This site on a PqqD family protein from a Bacteroidales bacterium poses a mixed chemical problem. Aromatic and aliphatic side chains line the space between two helices and a β-strand, the strand offers backbone groups for hydrogen bonding, and lysines and aspartates lie around the margin. A binder has to cover the greasy surface while accommodating the polar groups beside it. All structures and binding effects here are model predictions, not experimental findings.

The target sequence: MTSIFNPDTIFQRQKEVVFTFLDHEIMLLNPQTGQYYSFNKVGAYIWELLAKPTSYNELIVSLQAKFDVEKEKCETDTKKFLTLLLDKHLIEIA

The starting binder, a 124-residue nanobody: QVQLQESGGGLVQTGGSLRLSCKASGRTSSIGRTAWSRQAPGKQREFVASIASAFGFKYYSGSVKGRFTVSRDNAKETVYLQMNDLKPEDSAVYYCAAGTDPSDDIPDDDADYWGRGTQVTVSS

Structure prediction before any mutation:
Amino acid sequence: MTSIFNPDTIFQRQKEVVFTFLDHEIMLLNPQTGQYYSFNKVGAYIWELLAKPTSYNELIVSLQAKFDVEKEKCETDTKKFLTLLLDKHLIEIA
Amino acid sequence: QVQLQESGGGLVQTGGSLRLSCKASGRTSSIGRTAWSRQAPGKQREFVASIASAFGFKYYSGSVKGRFTVSRDNAKETVYLQMNDLKPEDSAVYYCAAGTDPSDDIPDDDADYWGRGTQVTVSS
């Protein structure tokens, strides 16, 4: 359960997810399950970065540059968030 | 140990709105995810919505179809459930539940802590 966050691991959006941005947050719908999701501005930014396949390391570098956050805290929160996205089939490992 | 206290339930007409509150006390820093579930008489408890600490990740049951919104006020240690366009089938006891691992997918059976519930009754 620990190897998916290798610096070179590539994440990408699930193609079928429908989304829209609202007030710096994002709303998502998985049309296969009918389930709705939303994230705050940080999660929305990650979703924007994943418009193209993006490595774990690239995500962390981008987040640190955008939000001026310590690397350890950034990785802790981002790993939790990516795990949630994977569990809900909103993203996949490329 | 964590204690959860729901409030804000009551009687409302069809099409109306209610906001439920779930106030946490005790060792609240250990809470990684909070969820709302509901149980109508004679039915199994069902998941409604959850919010995780990781980037405000919110997840909703399809049964509420965008009518409900979950949110968190960290300063008050309170999670809210805003319920709009209420229907008679939304009548239930609503429970707040919390887990310590924010990365876990919560079906409500995995929660470490439960509130006592608050009754919501939607009249025709």

Numbering is sequential along each chain, with no antibody scheme applied. Every mutation is in the nanobody, and each mutant is compared with its parent, the best design up to that point.

## Mutant 1: F57A

Binder F57, in CDR2, lies against target Y37, F39, F81, L84, K88 and L90, bridging strand and helix. With F57A, the nanobody is far less likely to bind, by the model. The mutant cannot be placed reliably, so there are no new contacts to read. A methyl group presumably leaves most of this hydrophobic surface uncovered.

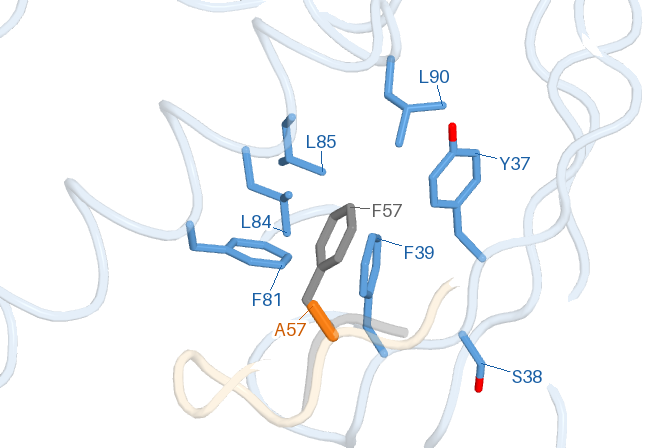
F57A with target Y37, F39, F81 and L84, showing the old side chain in gray, the new one in orange and target residues in blue. Each close-up shows one of several predicted models, with close polar atoms joined by dashes; the text goes by what most predictions agree on, which may be fewer bonds.

## Mutant 2: F57W

F57W puts a larger ring system against the same target residues. The model rates this mutant much less likely to bind and finds no dependable pose for it. Taken with alanine, this suggests a pocket that suits a phenyl ring and has little room for an indole.

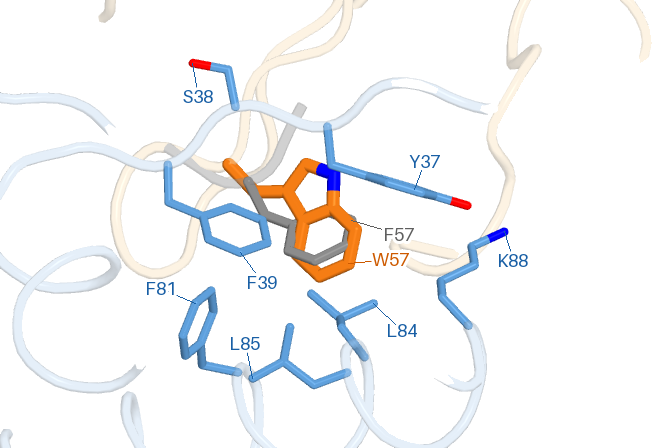
F57W among target Y37, F39, F81, L84 and K88.

## Mutant 3: G56N

Binder G56 sits between the CDR2 phenylalanines and only grazes target S38, F39 and N40. G56N is more likely to bind, by the model, and becomes the parent. The asparagine is just as peripheral. Binder K58 gains contact with target S38, while binder F55 loses a hydrogen bond to target N40 but keeps the one between their backbones. These contacts do not clearly explain the gain, which may come from the conformation of the turn.

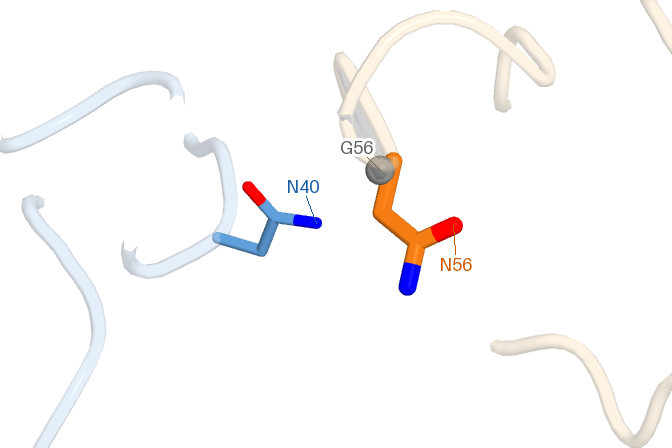
G56N beside target N40.

## Mutant 4: S103T

In CDR3, binder S103 brushes target T83, L84 and D87. S103T leaves the predicted likelihood of binding about the same, and the parent stays. Threonine rests against target T83, and binder R33 comes near the similarly charged target K88. The added contact may be too small to matter.

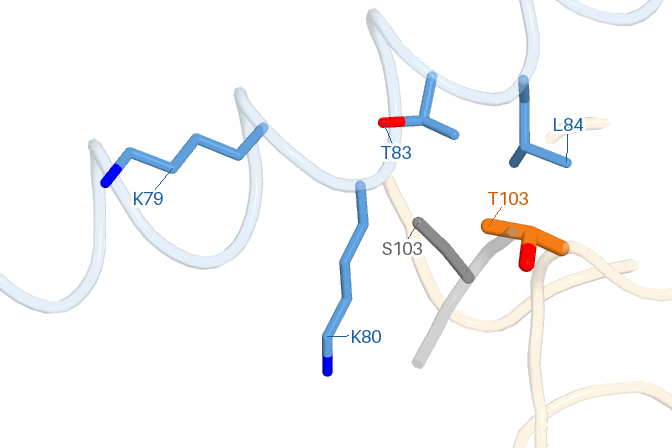
S103T near target K79, K80, T83 and L84.

## Mutant 5: N56K

N56K places a long, positive side chain where asparagine skims target S38, F39 and N40. By the model, the mutant is about as likely to bind as its parent, so N56 is retained. Lysine makes the same glancing contacts, which suggests that the target takes little notice of which polar side chain sits here.

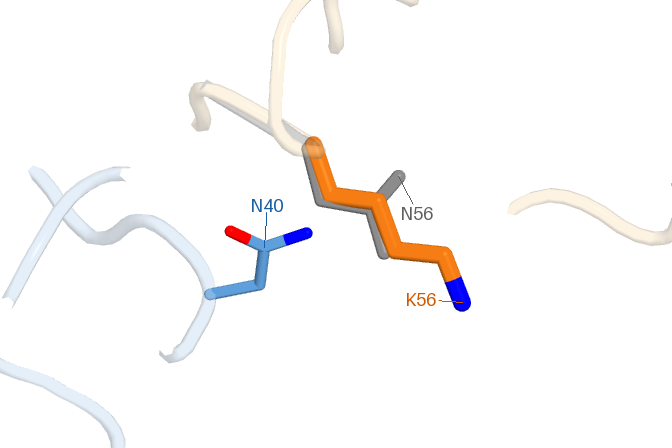
N56K next to target N40.

## Mutant 6: F55L

Binder F55 forms a backbone hydrogen bond with target N40, and its ring reaches between the helices to V42, G43, I46, D77, T78 and F81. F55L makes binding far less likely in the model. Leucine keeps the hydrogen bond and touches target V42 and F81, but loses the rest. Hydrophobicity alone seems insufficient without the ring's length and flat shape.

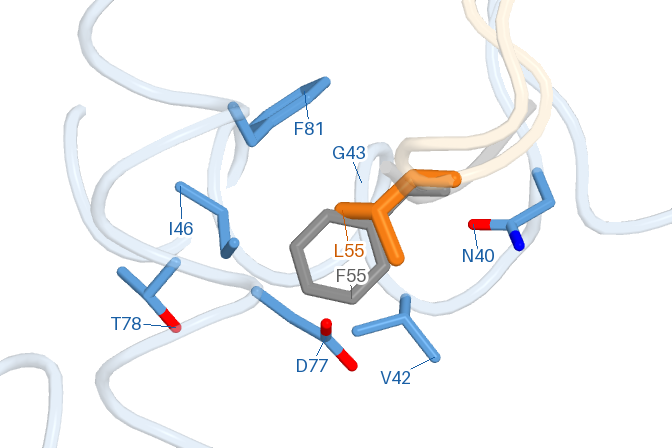
F55L with target N40, V42, G43, I46, D77, T78 and F81.

## Mutant 7: F57W with N56 present

F57W returns in the parent carrying N56, where the phenylalanine touches target L85 as well as Y37, F39, F81, L84, K88 and L90. Once again the mutant is much less likely to bind, by the model, and has no trustworthy pose. The apparent size limit holds with either neighbor at position 56.

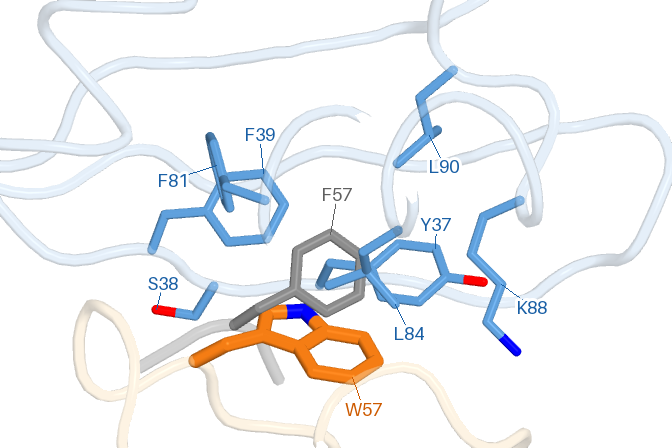
F57W against target Y37, F39, F81, L84, K88 and L90.

## Mutant 8: A54Y+F55N+S103L

Binder A54 lies against target K80 and F81, F55 occupies the pocket between the helices, and S103 lightly touches the helix around target T83. A54Y+F55N+S103L is predicted to be far less likely to bind, with no settled placement on the target. Replacing the buried ring with a small amide is a plausible cause, as is crowding from tyrosine, but the effects cannot be separated.

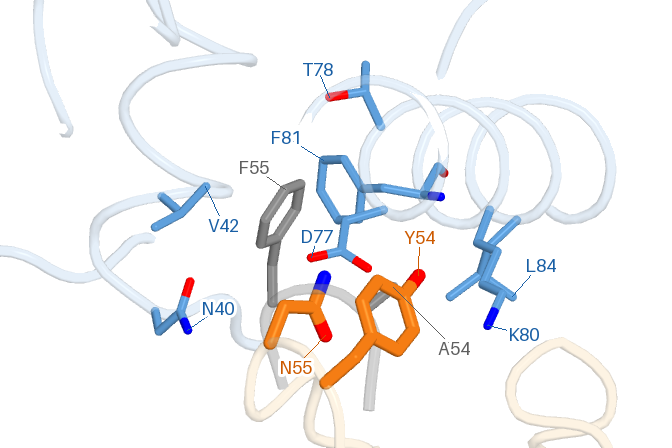
F55N and A54Y near target N40, V42, D77, K80 and F81.

## Mutant 9: A54M

A54M, on its own, lengthens the small side chain facing target K80 and F81. The modelled likelihood of binding falls sharply, and the pose becomes uncertain. The backbone probably passes too close to the helix here to admit methionine, a restriction that could also apply to the earlier tyrosine.

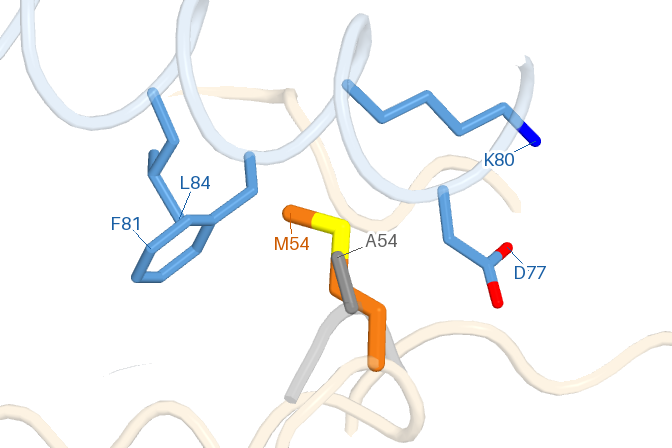
A54M facing target D77, K80, F81 and L84.

## Mutant 10: D101E

Binder D101, in CDR3, has no persistent contact with the target. D101E gives a nanobody that the model finds more likely to bind, and it is carried forward. Glutamate forms a salt bridge with target K80, while binder R33 comes near target K88. The extra methylene seems to bring the carboxylate within reach of K80, though that need not account for the whole gain.

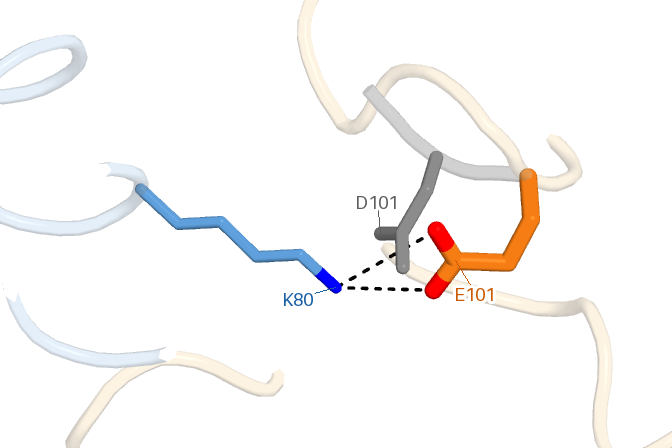
D101E with target K80.

## Mutant 11: Y59E

Binder Y59, in CDR2, hydrogen-bonds to target Q35 and lies against Q35, Y37 and K88. By the model, Y59E is more likely to bind, making it the new parent. Glutamate gives up target Q35 but stays against Y37 and K88, adding a hydrogen bond to the tyrosine and a salt bridge to the lysine. Pairing that positive charge at the edge of the hydrophobic patch is the likely benefit.

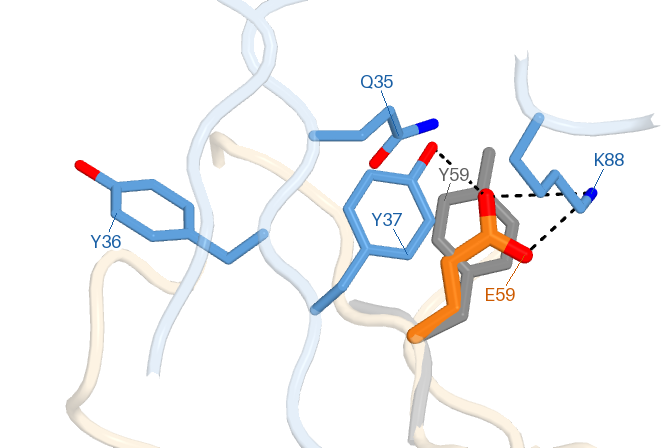
Y59E with target Q35, Y36, Y37 and K88.

## Mutant 12: F55I

F55I puts a β-branched side chain in place of the ring that reaches target V42, G43 and I46. This mutant is much less likely to bind, according to the model. Isoleucine touches only target D77, K80 and F81, and the backbone hydrogen bond to N40 is gone. Binder N56 now meets target N40, binder A54 leaves K80 and F81, and binder F57 loses L90. A poor fit here appears to unseat the whole turn.

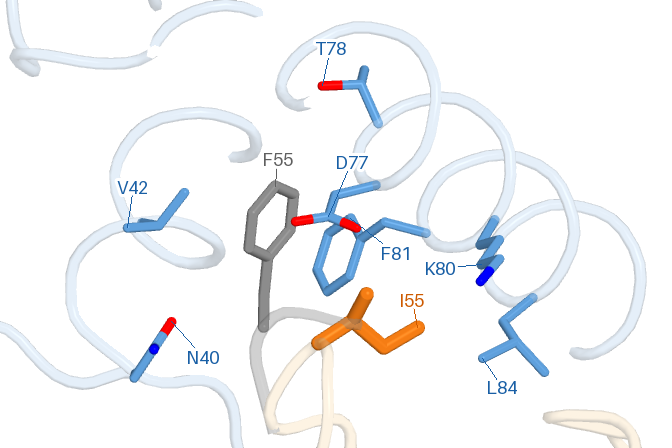
F55I near target N40, V42, D77, K80 and F81.

## Mutant 13: F55K

F55K offers the same pocket, beside target N40, a flexible chain with a charged tip. Binding becomes far less likely, by the model. Lysine preserves the backbone hydrogen bond and touches target V42, G43 and F81, but misses I46, D77 and T78. Like leucine and isoleucine, it seems unable to fill the space as the ring does, and partly burying a charge may add to the cost.

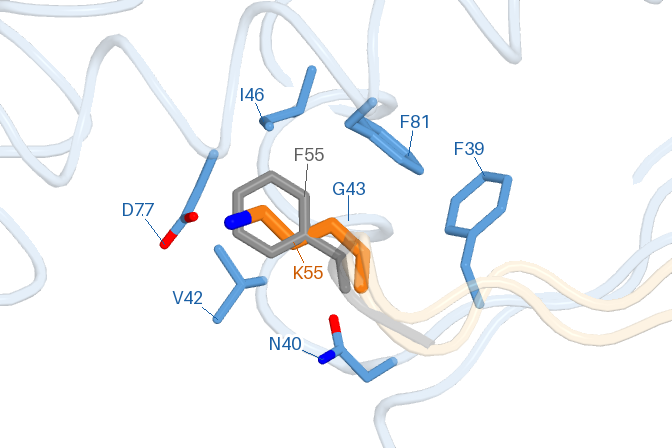
F55K with target N40, V42, G43, I46, D77 and F81.

## Mutant 14: E101D

E101D shortens the glutamate that pairs with target K80, this time with E59 present. The model finds binding about equally likely, and E101 stays. Aspartate loses the salt bridge, and binder D105 is no longer near the acidic target D87. Relief of that repulsion might offset the loss, or the exposed bridge may be worth little. Either way, the earlier advantage of glutamate looks uncertain or dependent on context.

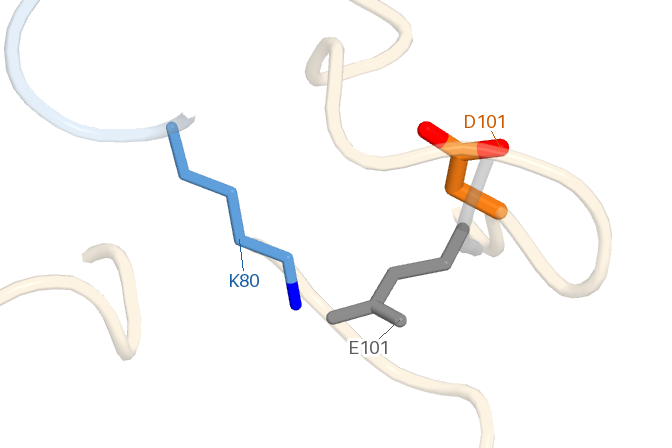
E101D with target K80.

## Mutant 15: D104E+I106L+D108Y

In the parent's CDR3, D104 touches target T83, I106 touches target K88, and D108 has no lasting target contact. D104E+I106L+D108Y is more likely to bind, by the model, and all three mutations are kept. E104 forms a salt bridge with target K79, hydrogen-bonds to S3 and lies against F5 in the N-terminal loop. Binder L106 and Y108 make no consistent target contact. E104 is the visible candidate for the gain, but it is not tested alone, and the others could help by shaping the loop.

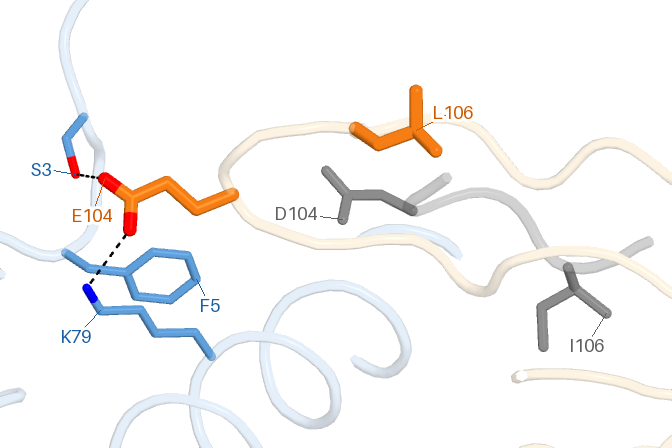
D104E and I106L with target S3, F5 and K79, with the old binder superimposed on the new pose.

## Mutant 16: E59Y

E59Y restores tyrosine where glutamate lies against target Y37 and pairs with K88. The mutant is less likely to bind in the model, so E59 remains. Tyrosine recovers the hydrogen bond to target Q35 and still touches Y37 and K88, but the salt bridge is lost. Binder K58 also regains target S38, and binder R33 moves away from K88. The exchange favors glutamate in both directions, supporting the value of an acid here.

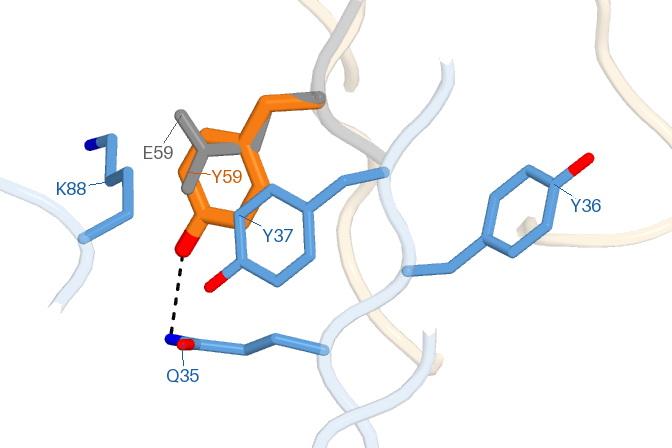
E59Y with target Q35, Y36, Y37 and K88.

## Mutant 17: E59P

E59P replaces the same partner of target Y37 and K88 with a rigid ring. By the model, the chance of binding drops steeply. Proline still touches both residues without a salt bridge, and binder R33 again leaves K88. Tyrosine also lacks the charge yet costs less, so proline probably strains the backbone too, in the stretch where binder K58 and Y60 pair with the target strand.

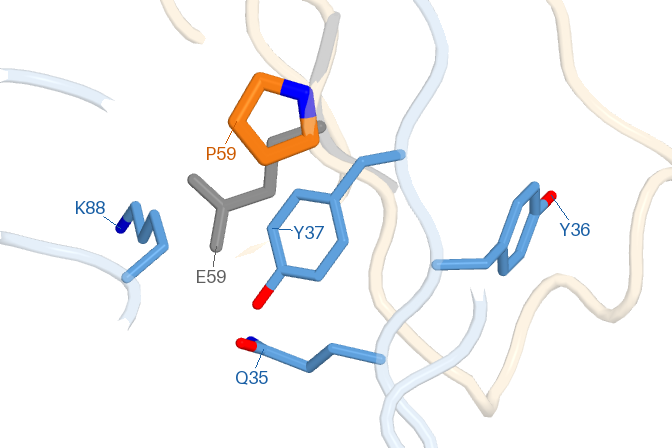
E59P beside target Q35, Y36, Y37 and K88.

## Mutant 18: R33W+K58Y+P102M

Binder R33, in CDR1, sits near target K88, K58 makes a backbone hydrogen bond with target S38, and P102 rests on target T83 and L84. R33W+K58Y+P102M is less likely to bind, by the model, and is dropped. W33 has no stable target contact, Y58 keeps the hydrogen bond and leans on S38, and M102 retains L84 but loses T83. Losing proline may loosen CDR3, although no single mutation can be blamed.

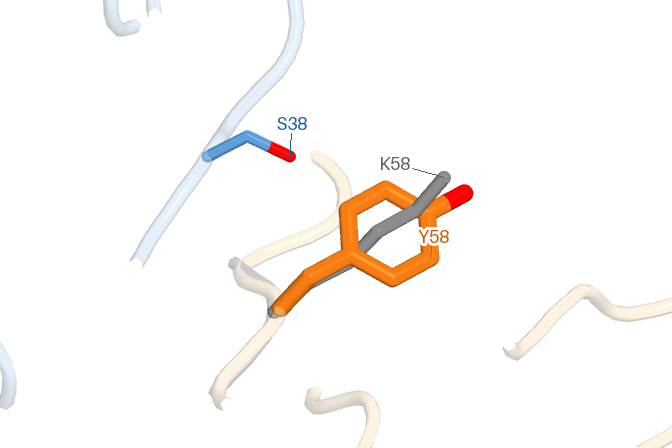
K58Y alongside target S38.

## Mutant 19: S103W

Binder S103 now makes only faint contact with target K80 and T83. S103W comes out less likely to bind in the model, and the parent stands. Tryptophan lies against target T83, while binder E101 loses contact with K80. Since threonine touches T83 without penalty, the indole's bulk probably disturbs the neighboring loop.

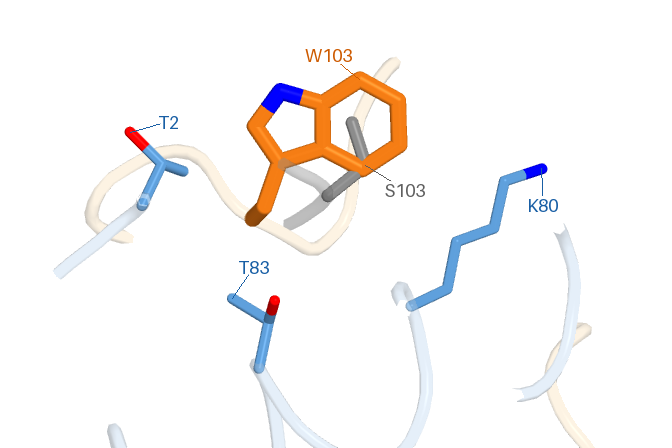
S103W near target T2, K80 and T83.

## What the target wants

The best design is mutant 15, which carries G56N+Y59E+D101E+D104E+I106L+D108Y. By the model it is far more likely to bind than the starting nanobody, and its interface is predicted with confidence.

Its sequence: QVQLQESGGGLVQTGGSLRLSCKASGRTSSIGRTAWSRQAPGKQREFVASIASAFNFKEYSGSVKGRFTVSRDNAKETVYLQMNDLKPEDSAVYYCAAGTEPSEDLPYDDADYWGRGTQVTVSS

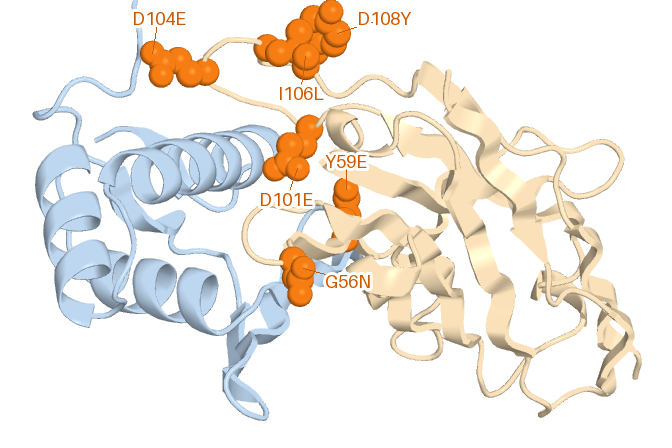
The final complex, with the target in pale blue, the binder in pale orange and side chains that differ from the start as orange spheres.

The predictions favor a CDR2 core with phenylalanine at both 55 and 57. Binder F55 fits between the target helices at V42, I46 and F81, and binder F57 covers the patch around target Y37, F39 and L84. A small residue suits binder position 54, while 56 accepts asparagine or lysine. The backbones of binder F55, K58 and Y60 hold the segment in register through hydrogen bonds to target N40, S38 and Y36.

Around that core, the model favors acids that reach the target's lysines. The evidence is strongest for binder E59 with target K88. Binder E104 with target K79 is supported only as part of a combination, and binder E101 near target K80 is the least certain, appearing in the final structure as a contact without a salt bridge. The predictions argue against replacing either phenylalanine, adding bulk at 54, or placing proline at 59 or tryptophan at 103.